The starting design was a 63-residue helical minibinder set against a DUF86 domain-containing protein from Candidatus Marsarchaeota group 2.

Target sequence: MSEEEFWSCYSEIEEAAHSSFEEFASSDKLLDKALEGIRGCLRVTEGEAKRLAERMGLDVNGNIIELSWVLAKARVISPKLLDDLEDVYAISQKGADRLTVYSALIRSMEVIEALWSSVRSQLNEPTHR

Starting binder sequence: MSEKRRKHLVKLAAKNLRNLAHAGLTAEQVADLARFNSEAQRIVLESFDTPEELHEYVKNMPD

Co-folded model of the target and the binder:
């Protein structure tokens, strides 16, 4: 369920990234698709991050940024990934101009997938103690 | 991230840089974006000796 939803949202970002900038800049639909894709990926990943933090006995309150801070302190993700995520999150929350959004699509895909993969990898590890 | 997905992102990154070059970004702007924006874009940039070579290549890429 969550994995299917994640890749569905991810594919929305990817579809926007395949467009030319001219197409992207002239289409509210493509812009919305890109932003909704980023937001959806972050929402699904937030749910998984909460599950991981709960299992690790860490603070589960907050949005994906606050959870990522908690996970970075626990060394689940790097501080660099956290910094990149803050930029991606800001793009998703504000009406950044279309060139800014378009030029960040590949970065957003990389950052989102890295975060998802780190959280999922930890959740899928057997507990050995 | 899987190696298959990394390879896919590098191909998409090259197309994204092409599309930005077509939108009018200069060789320096494309190179700065590739160097600092994403790992996949940086991998594309590192295949070339100069920003101008990258720009010429991606600008002329077939779709």
């Amino acid at each position: 369920m969550s994995e299917e939803e994640f890749w569905s949202c991810y594919s929305e970002i990817e579809e926007a990234a395949h467009s030319s900038f001219e197409e992207f800049a002239s289409s509210d639909k493509l812009l919305d698709k890109a932003l909704e894709g980023i937001r959806g990926c972050l929402r699904v990943t937030e749910g998984e991050a909460k599950r991981l933090a709960e299992r690790m006995g860490l603070d589960v309150n907050g949005n994906i940024i606050e959870l990522s801070w908690v996970l970075a302190k626990a060394r689940v993700i790097s501080p660099k990934l956290l910094d990149d995520l803050e930029d991606v999150y800001a793009i998703s929350q504000k009406g950044a101009d279309r060139l800014t959004v378009y030029s960040a699509l590949i970065r957003s895909m990389e950052v989102i997938e890295a975060l998802w993969s780190s959280v999922r990898s930890q959740l899928n590890e057997p507990t050995h103690r | 991230m899987s190696e298959k997905r990394r390879k896919h992102l590098v191909k998409l990154a090259a197309k994204n840089l092409r599309n930005l070059a077509h939108a009018g970004l200069t060789a320096e702007q494309v190179a700065d974006l590739a160097r600092f924006n994403s790992e996949a874009q940086r991998i594309v940039l590192e295949s070339f000796d100069t920003p101008e070579e990258l720009h010429e290549y991606v600008k002329n890429m077939p779709d």

Binder helix 1 lay across the target's helices, with L9, L12 and L20 covering a largely nonpolar patch that included target A17, Y102, I106 and M109. Binder R5, H8 and N19 made polar contacts around it. Helix 2 touched target S103, the following loop rested by R107, and the backbone at the start of helix 3 hydrogen-bonded to target E110. Binding was never measured, and all structures and outcomes here are computational predictions.

The first design carried R6->M in helix 1, where the arginine had no consistent contact with the target. The modelled interface improved greatly, and this became the running best. M6 lay against target E110, as binder M1 now did. Methionine probably offered a better nonpolar cover for the glutamate's carbon chain, a reminder that a charged residue need not be met with the opposite charge.

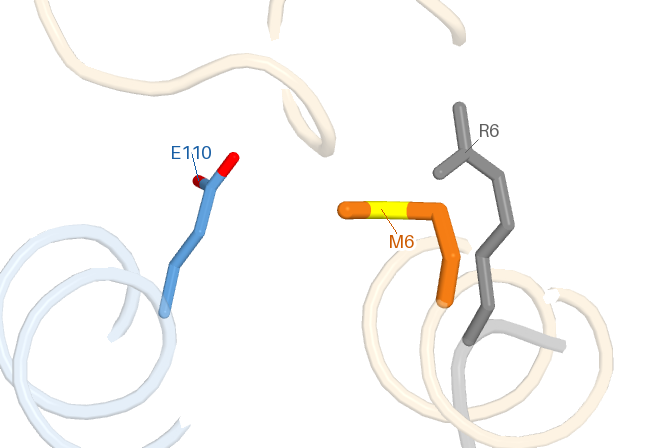
R6->M beside target E110, with the old side chain in gray, the new one in orange and target residues in blue. Only one of the repeated predictions is pictured each time, with dashes for its possible hydrogen bonds; the description keeps to bonds found in a majority of the models.

Next came S38->K with E39->Y. Binder S38 had rested on target R107, while E39 had bonded through its backbone to target E110, despite their like charges. The pair made a far poorer predicted binder and was dropped. The binder could not be placed reliably. Lysine may have crowded or repelled R107, but its effect could not be separated from the tyrosine's.

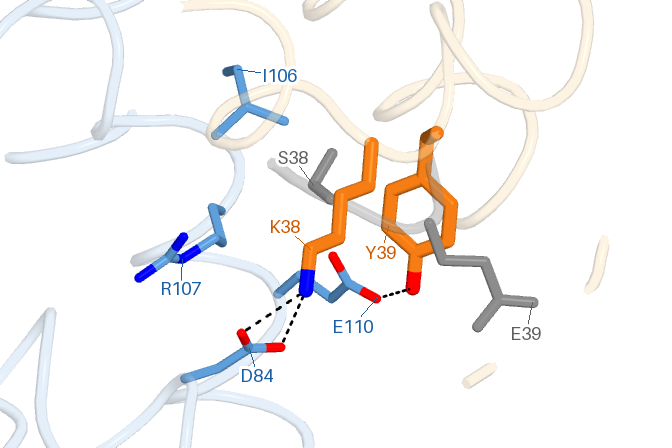
S38->K and E39->Y with target D84, I106, R107 and E110.

Another design combined H22->R, at a helix 1 residue that grazed target E22, with L33->I, at a helix 2 residue lying on target S103. The modelled interface was essentially unchanged, and the running best stood. R22 only skimmed E22, and I33 kept the leucine's contact. The new positive charge formed no salt bridge, which may be why it brought no evident benefit.

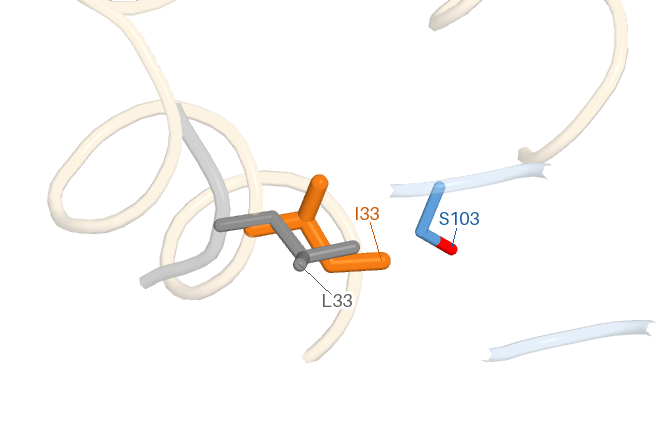
L33->I next to target S103.

N37->Y changed a binder loop residue that hydrogen-bonded to the backbone of target S103 and both touched and bonded to target R107. The modelled interface deteriorated, so asparagine stayed. Y37 lost those bonds and only brushed R107, although binder L33 and S38 picked up contacts. The ring seemed a poor substitute for a small amide able to reach the target's backbone.

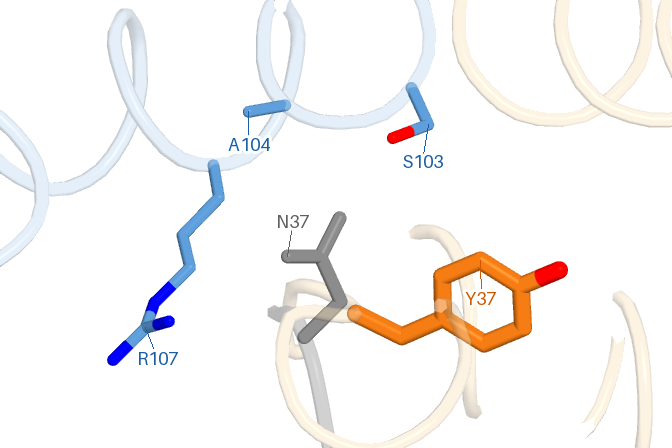
N37->Y with target S103, A104 and R107.

In the loop after binder helix 1, L25->P replaced a leucine that had no lasting contact with the target. This was a poorer predicted binder and was set aside. Proline made no regular contact either, but binder D32 gained a hydrogen bond to target T100 while N37 lost its hold on target S103 and R107. Proline's restricted backbone may have shifted helix 2 and the loop beyond it.

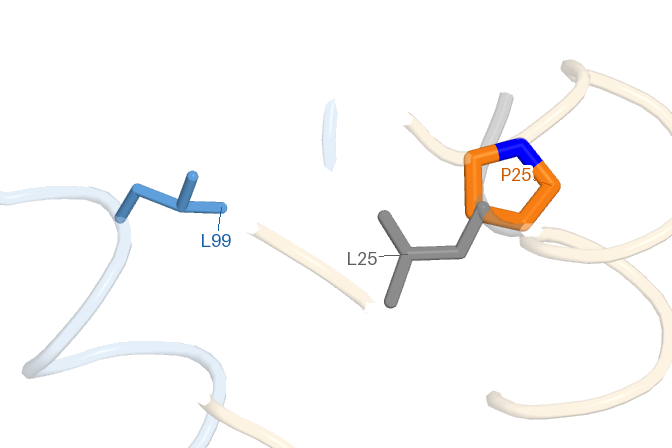
L25->P near target L99.

R5->F and L20->Q were made together in helix 1. R5 had leaned on target W7 and formed a salt bridge with E113, and L20 had covered target Y102 and S103. The modelled interface deteriorated sharply, and neither mutation was kept. No dependable binding arrangement emerged. Losing the salt bridge and putting a polar amide on a nonpolar contact were both plausible causes.

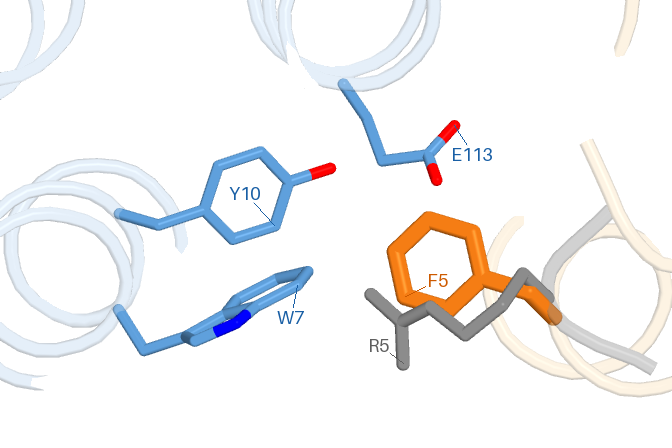
R5->F among target W7, Y10 and E113.

S38->G removed the binder loop side chain that sat against target R107. The result was a much better predicted binder and the new running best. G38 made only light contact with target R107 and E110. Binder N16 gained a hydrogen bond to the backbone of target Y102, while L12 and N37 gave up some contacts. These changes did not explain so large a gain; perhaps glycine let the loop turn with less strain.

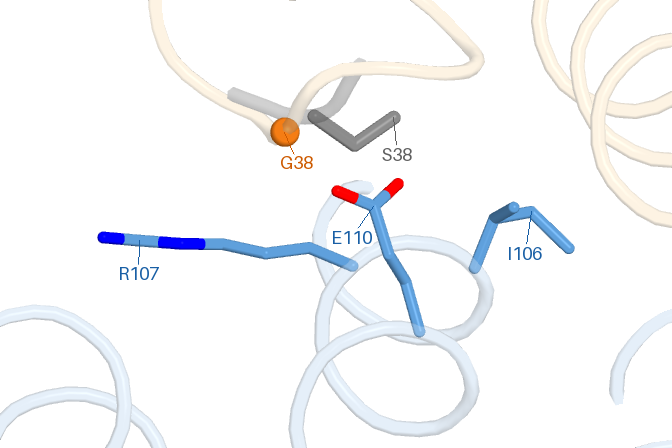
S38->G with target I106, R107 and E110.

N19->Y altered a helix 1 asparagine that hydrogen-bonded to target Y102 and the backbone of target S19, and also touched target S20. Predicted binding was far poorer, and N19 was retained. The tyrosine lay against S19 and S20 but made neither bond. The site appeared to need the short amide's hydrogen-bonding geometry more than extra surface.

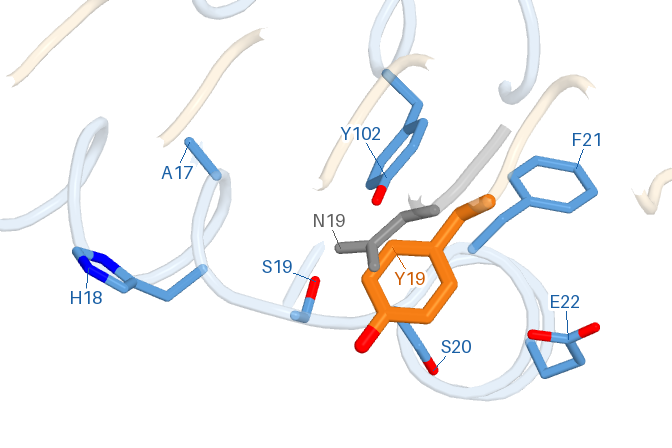
N19->Y and surrounding target residues, including S19, S20 and Y102.

In helix 3, Q41->M replaced a glutamine in marginal contact with target S103 and I106. The modelled interface improved, and the mutation joined the running best. M41 touched the same residues just as lightly, and binder L12 regained target H18. The contacts gave no clear reason, though a nonpolar side chain may be easier to shield from water beside I106.

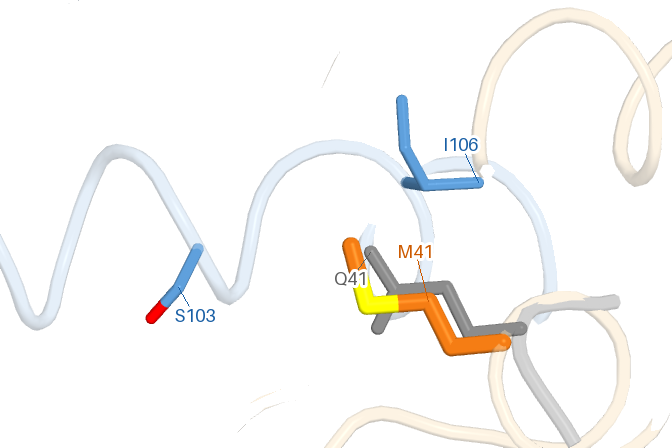
Q41->M near target S103 and I106.

At the binder's N-terminus, M1->Y exchanged a methionine that lay across target E110 and E113. This design proved a poorer predicted binder and was not carried on. Y1 kept E113 and reached target A114 but left E110. The flexible methionine probably fitted along the glutamates better than a rigid ring could.

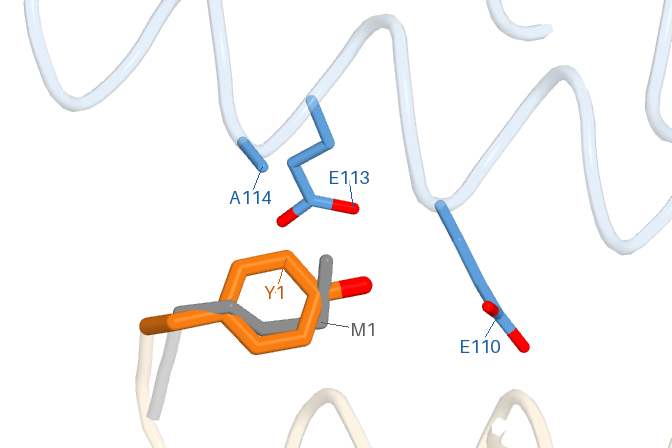
M1->Y with target E110, E113 and A114.

N16->V was then paired with L33->I. Binder N16 had sat against target Y102 and I106, and L33 against target S103. Together they improved the modelled interface, and both entered the running best. Each new residue kept its predecessor's partners. Valine plausibly suited the aromatic and aliphatic surface better than an amide did. L33->I had appeared earlier in a neutral pair, but neither mutation was tried alone, so the gain belonged to the combination.

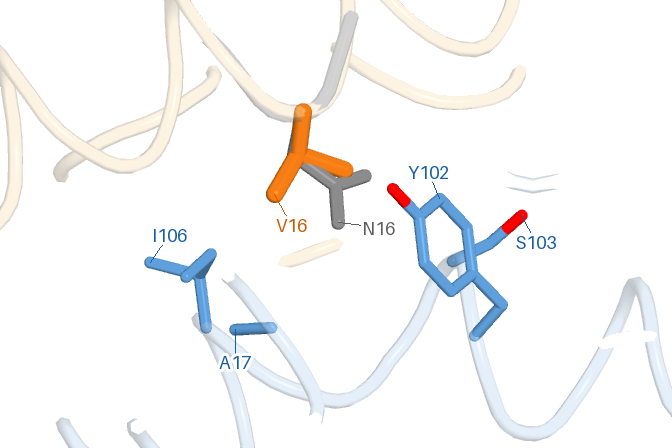
N16->V among target A17, Y102, S103 and I106.

Two binder asparagines changed in N19->F with N37->L. N19 still bonded to target Y102 and the target S19 backbone, whereas N37 by now simply rested on target S103. A far poorer predicted binder resulted, and the running best was unchanged. Its position on the target was too uncertain for contacts to be read. Phenylalanine cannot make the bonds of N19, consistent with the tyrosine result there, but N37->L may also have contributed.

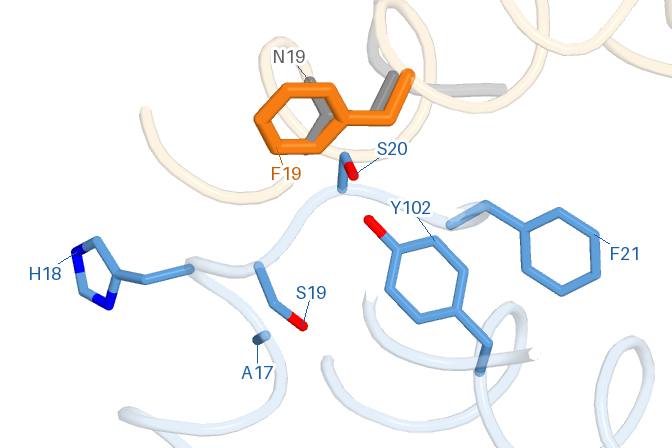
N19->F with nearby target residues, including S19, S20, F21 and Y102.

N37->W, on its own, changed the same loop residue lying on target S103. The modelled interface deteriorated, and the design was discarded. Tryptophan spread over target I91, T100, S103, A104 and R107, so a wider footprint did not mean a better fit. As with tyrosine, a bulky ring may have been hard for this loop to accommodate.

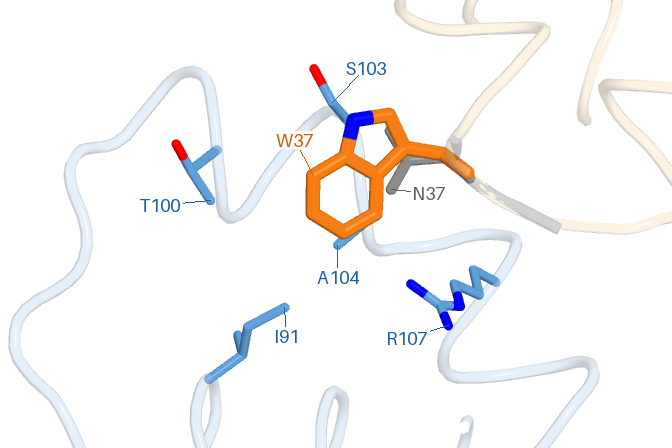
N37->W with target I91, T100, S103, A104 and R107.

A40->P fell at the start of binder helix 3, where the alanine's backbone hydrogen-bonded to target E110. Predicted binding stayed about level, so alanine remained. Proline, which has no backbone NH, lost the bond but settled against target I106 and E110. The added packing may have offset the loss.

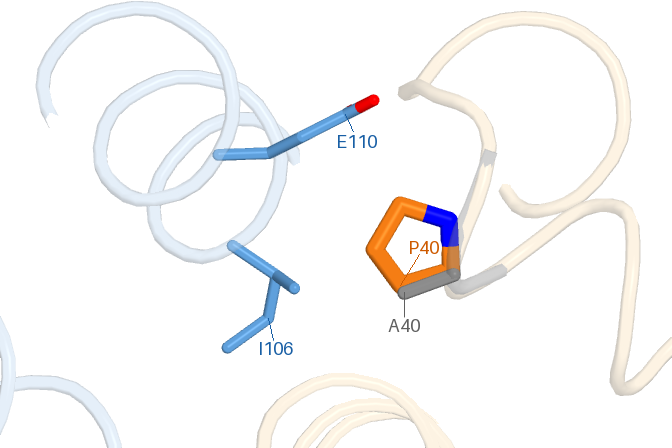
A40->P beside target I106 and E110.

A23->R came with E39->G. Binder A23 had touched target F21, and E39 had bonded through its backbone to target E110. The modelled interface deteriorated greatly, and both were rejected. R23 still met F21, but G39 lost the bond. Binder M1 and M6 also came away from E110, and L9 from target M109. Either the large arginine displaced helix 1 or glycine loosened helix 3, or possibly both; this design could not distinguish such explanations.

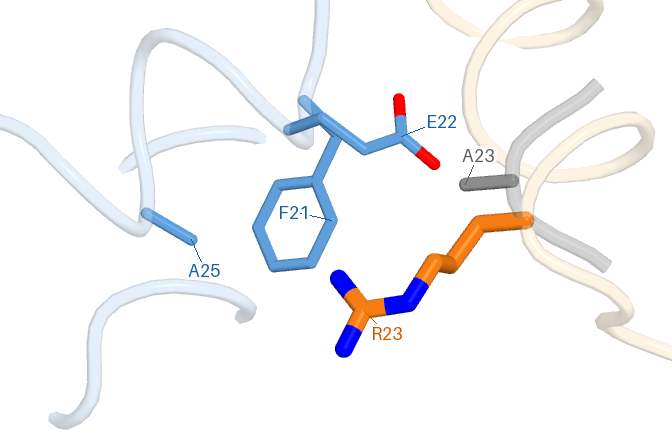
A23->R with target F21, E22 and A25.

F36->S shortened a helix 2 residue that only just reached target R107. It made no appreciable difference to the modelled interface and was not adopted. The backbone of S36 hydrogen-bonded to R107, and binder N37 also gained a bond and contact there. These probably exposed bonds may have been worth little, or may have balanced the loss of the ring.

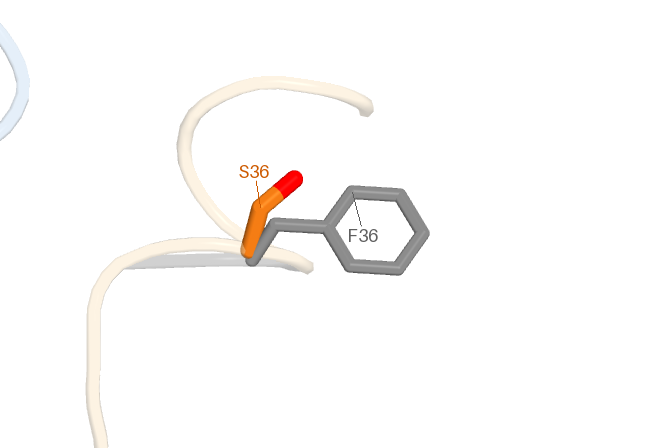
F36->S on the binder, with no target residue near enough to be drawn.

The best design overall carried R6->M, N16->V, L33->I, S38->G and Q41->M. It was a far better predicted binder than the start, and its interface was modelled with confidence.

Final binder sequence: MSEKRMKHLVKLAAKVLRNLAHAGLTAEQVADIARFNGEAMRIVLESFDTPEELHEYVKNMPD

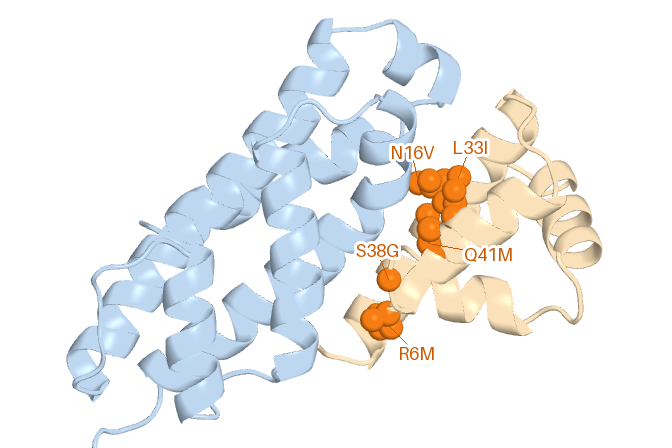
The whole final complex, with the target in pale blue, the binder in pale orange and side chains that differ from the start as orange spheres.

Against this target, the predictions favored a nonpolar face on binder helix 1, with L9, L12, A13, V16, L20 and A23 covering target A17, F21, Y102, I106 and M109. Polar contacts bordered it: binder R5 with target Y10 and E113, H8 with target E14, and N19 with target Y102 and the target S19 backbone. Of these, the small amide at 19 had the clearest support. Target E110 was best met by methionines at binder positions 1 and 6 and by backbone hydrogen bonds from 39 and 40, although proline was tolerated at 40. Near target S103 and R107, the preferred binder had an aliphatic residue at 33, asparagine at 37, glycine at 38 and methionine at 41.

The predictions disfavored the aromatic rings tried at binder positions 1, 19 and 37, and proline at 25. They also went strongly against S38->K with E39->Y, R5->F with L20->Q, and A23->R with E39->G, each judged only as a pair. Side chains that fitted their site generally fared better in the models than those that merely added bulk or contacts.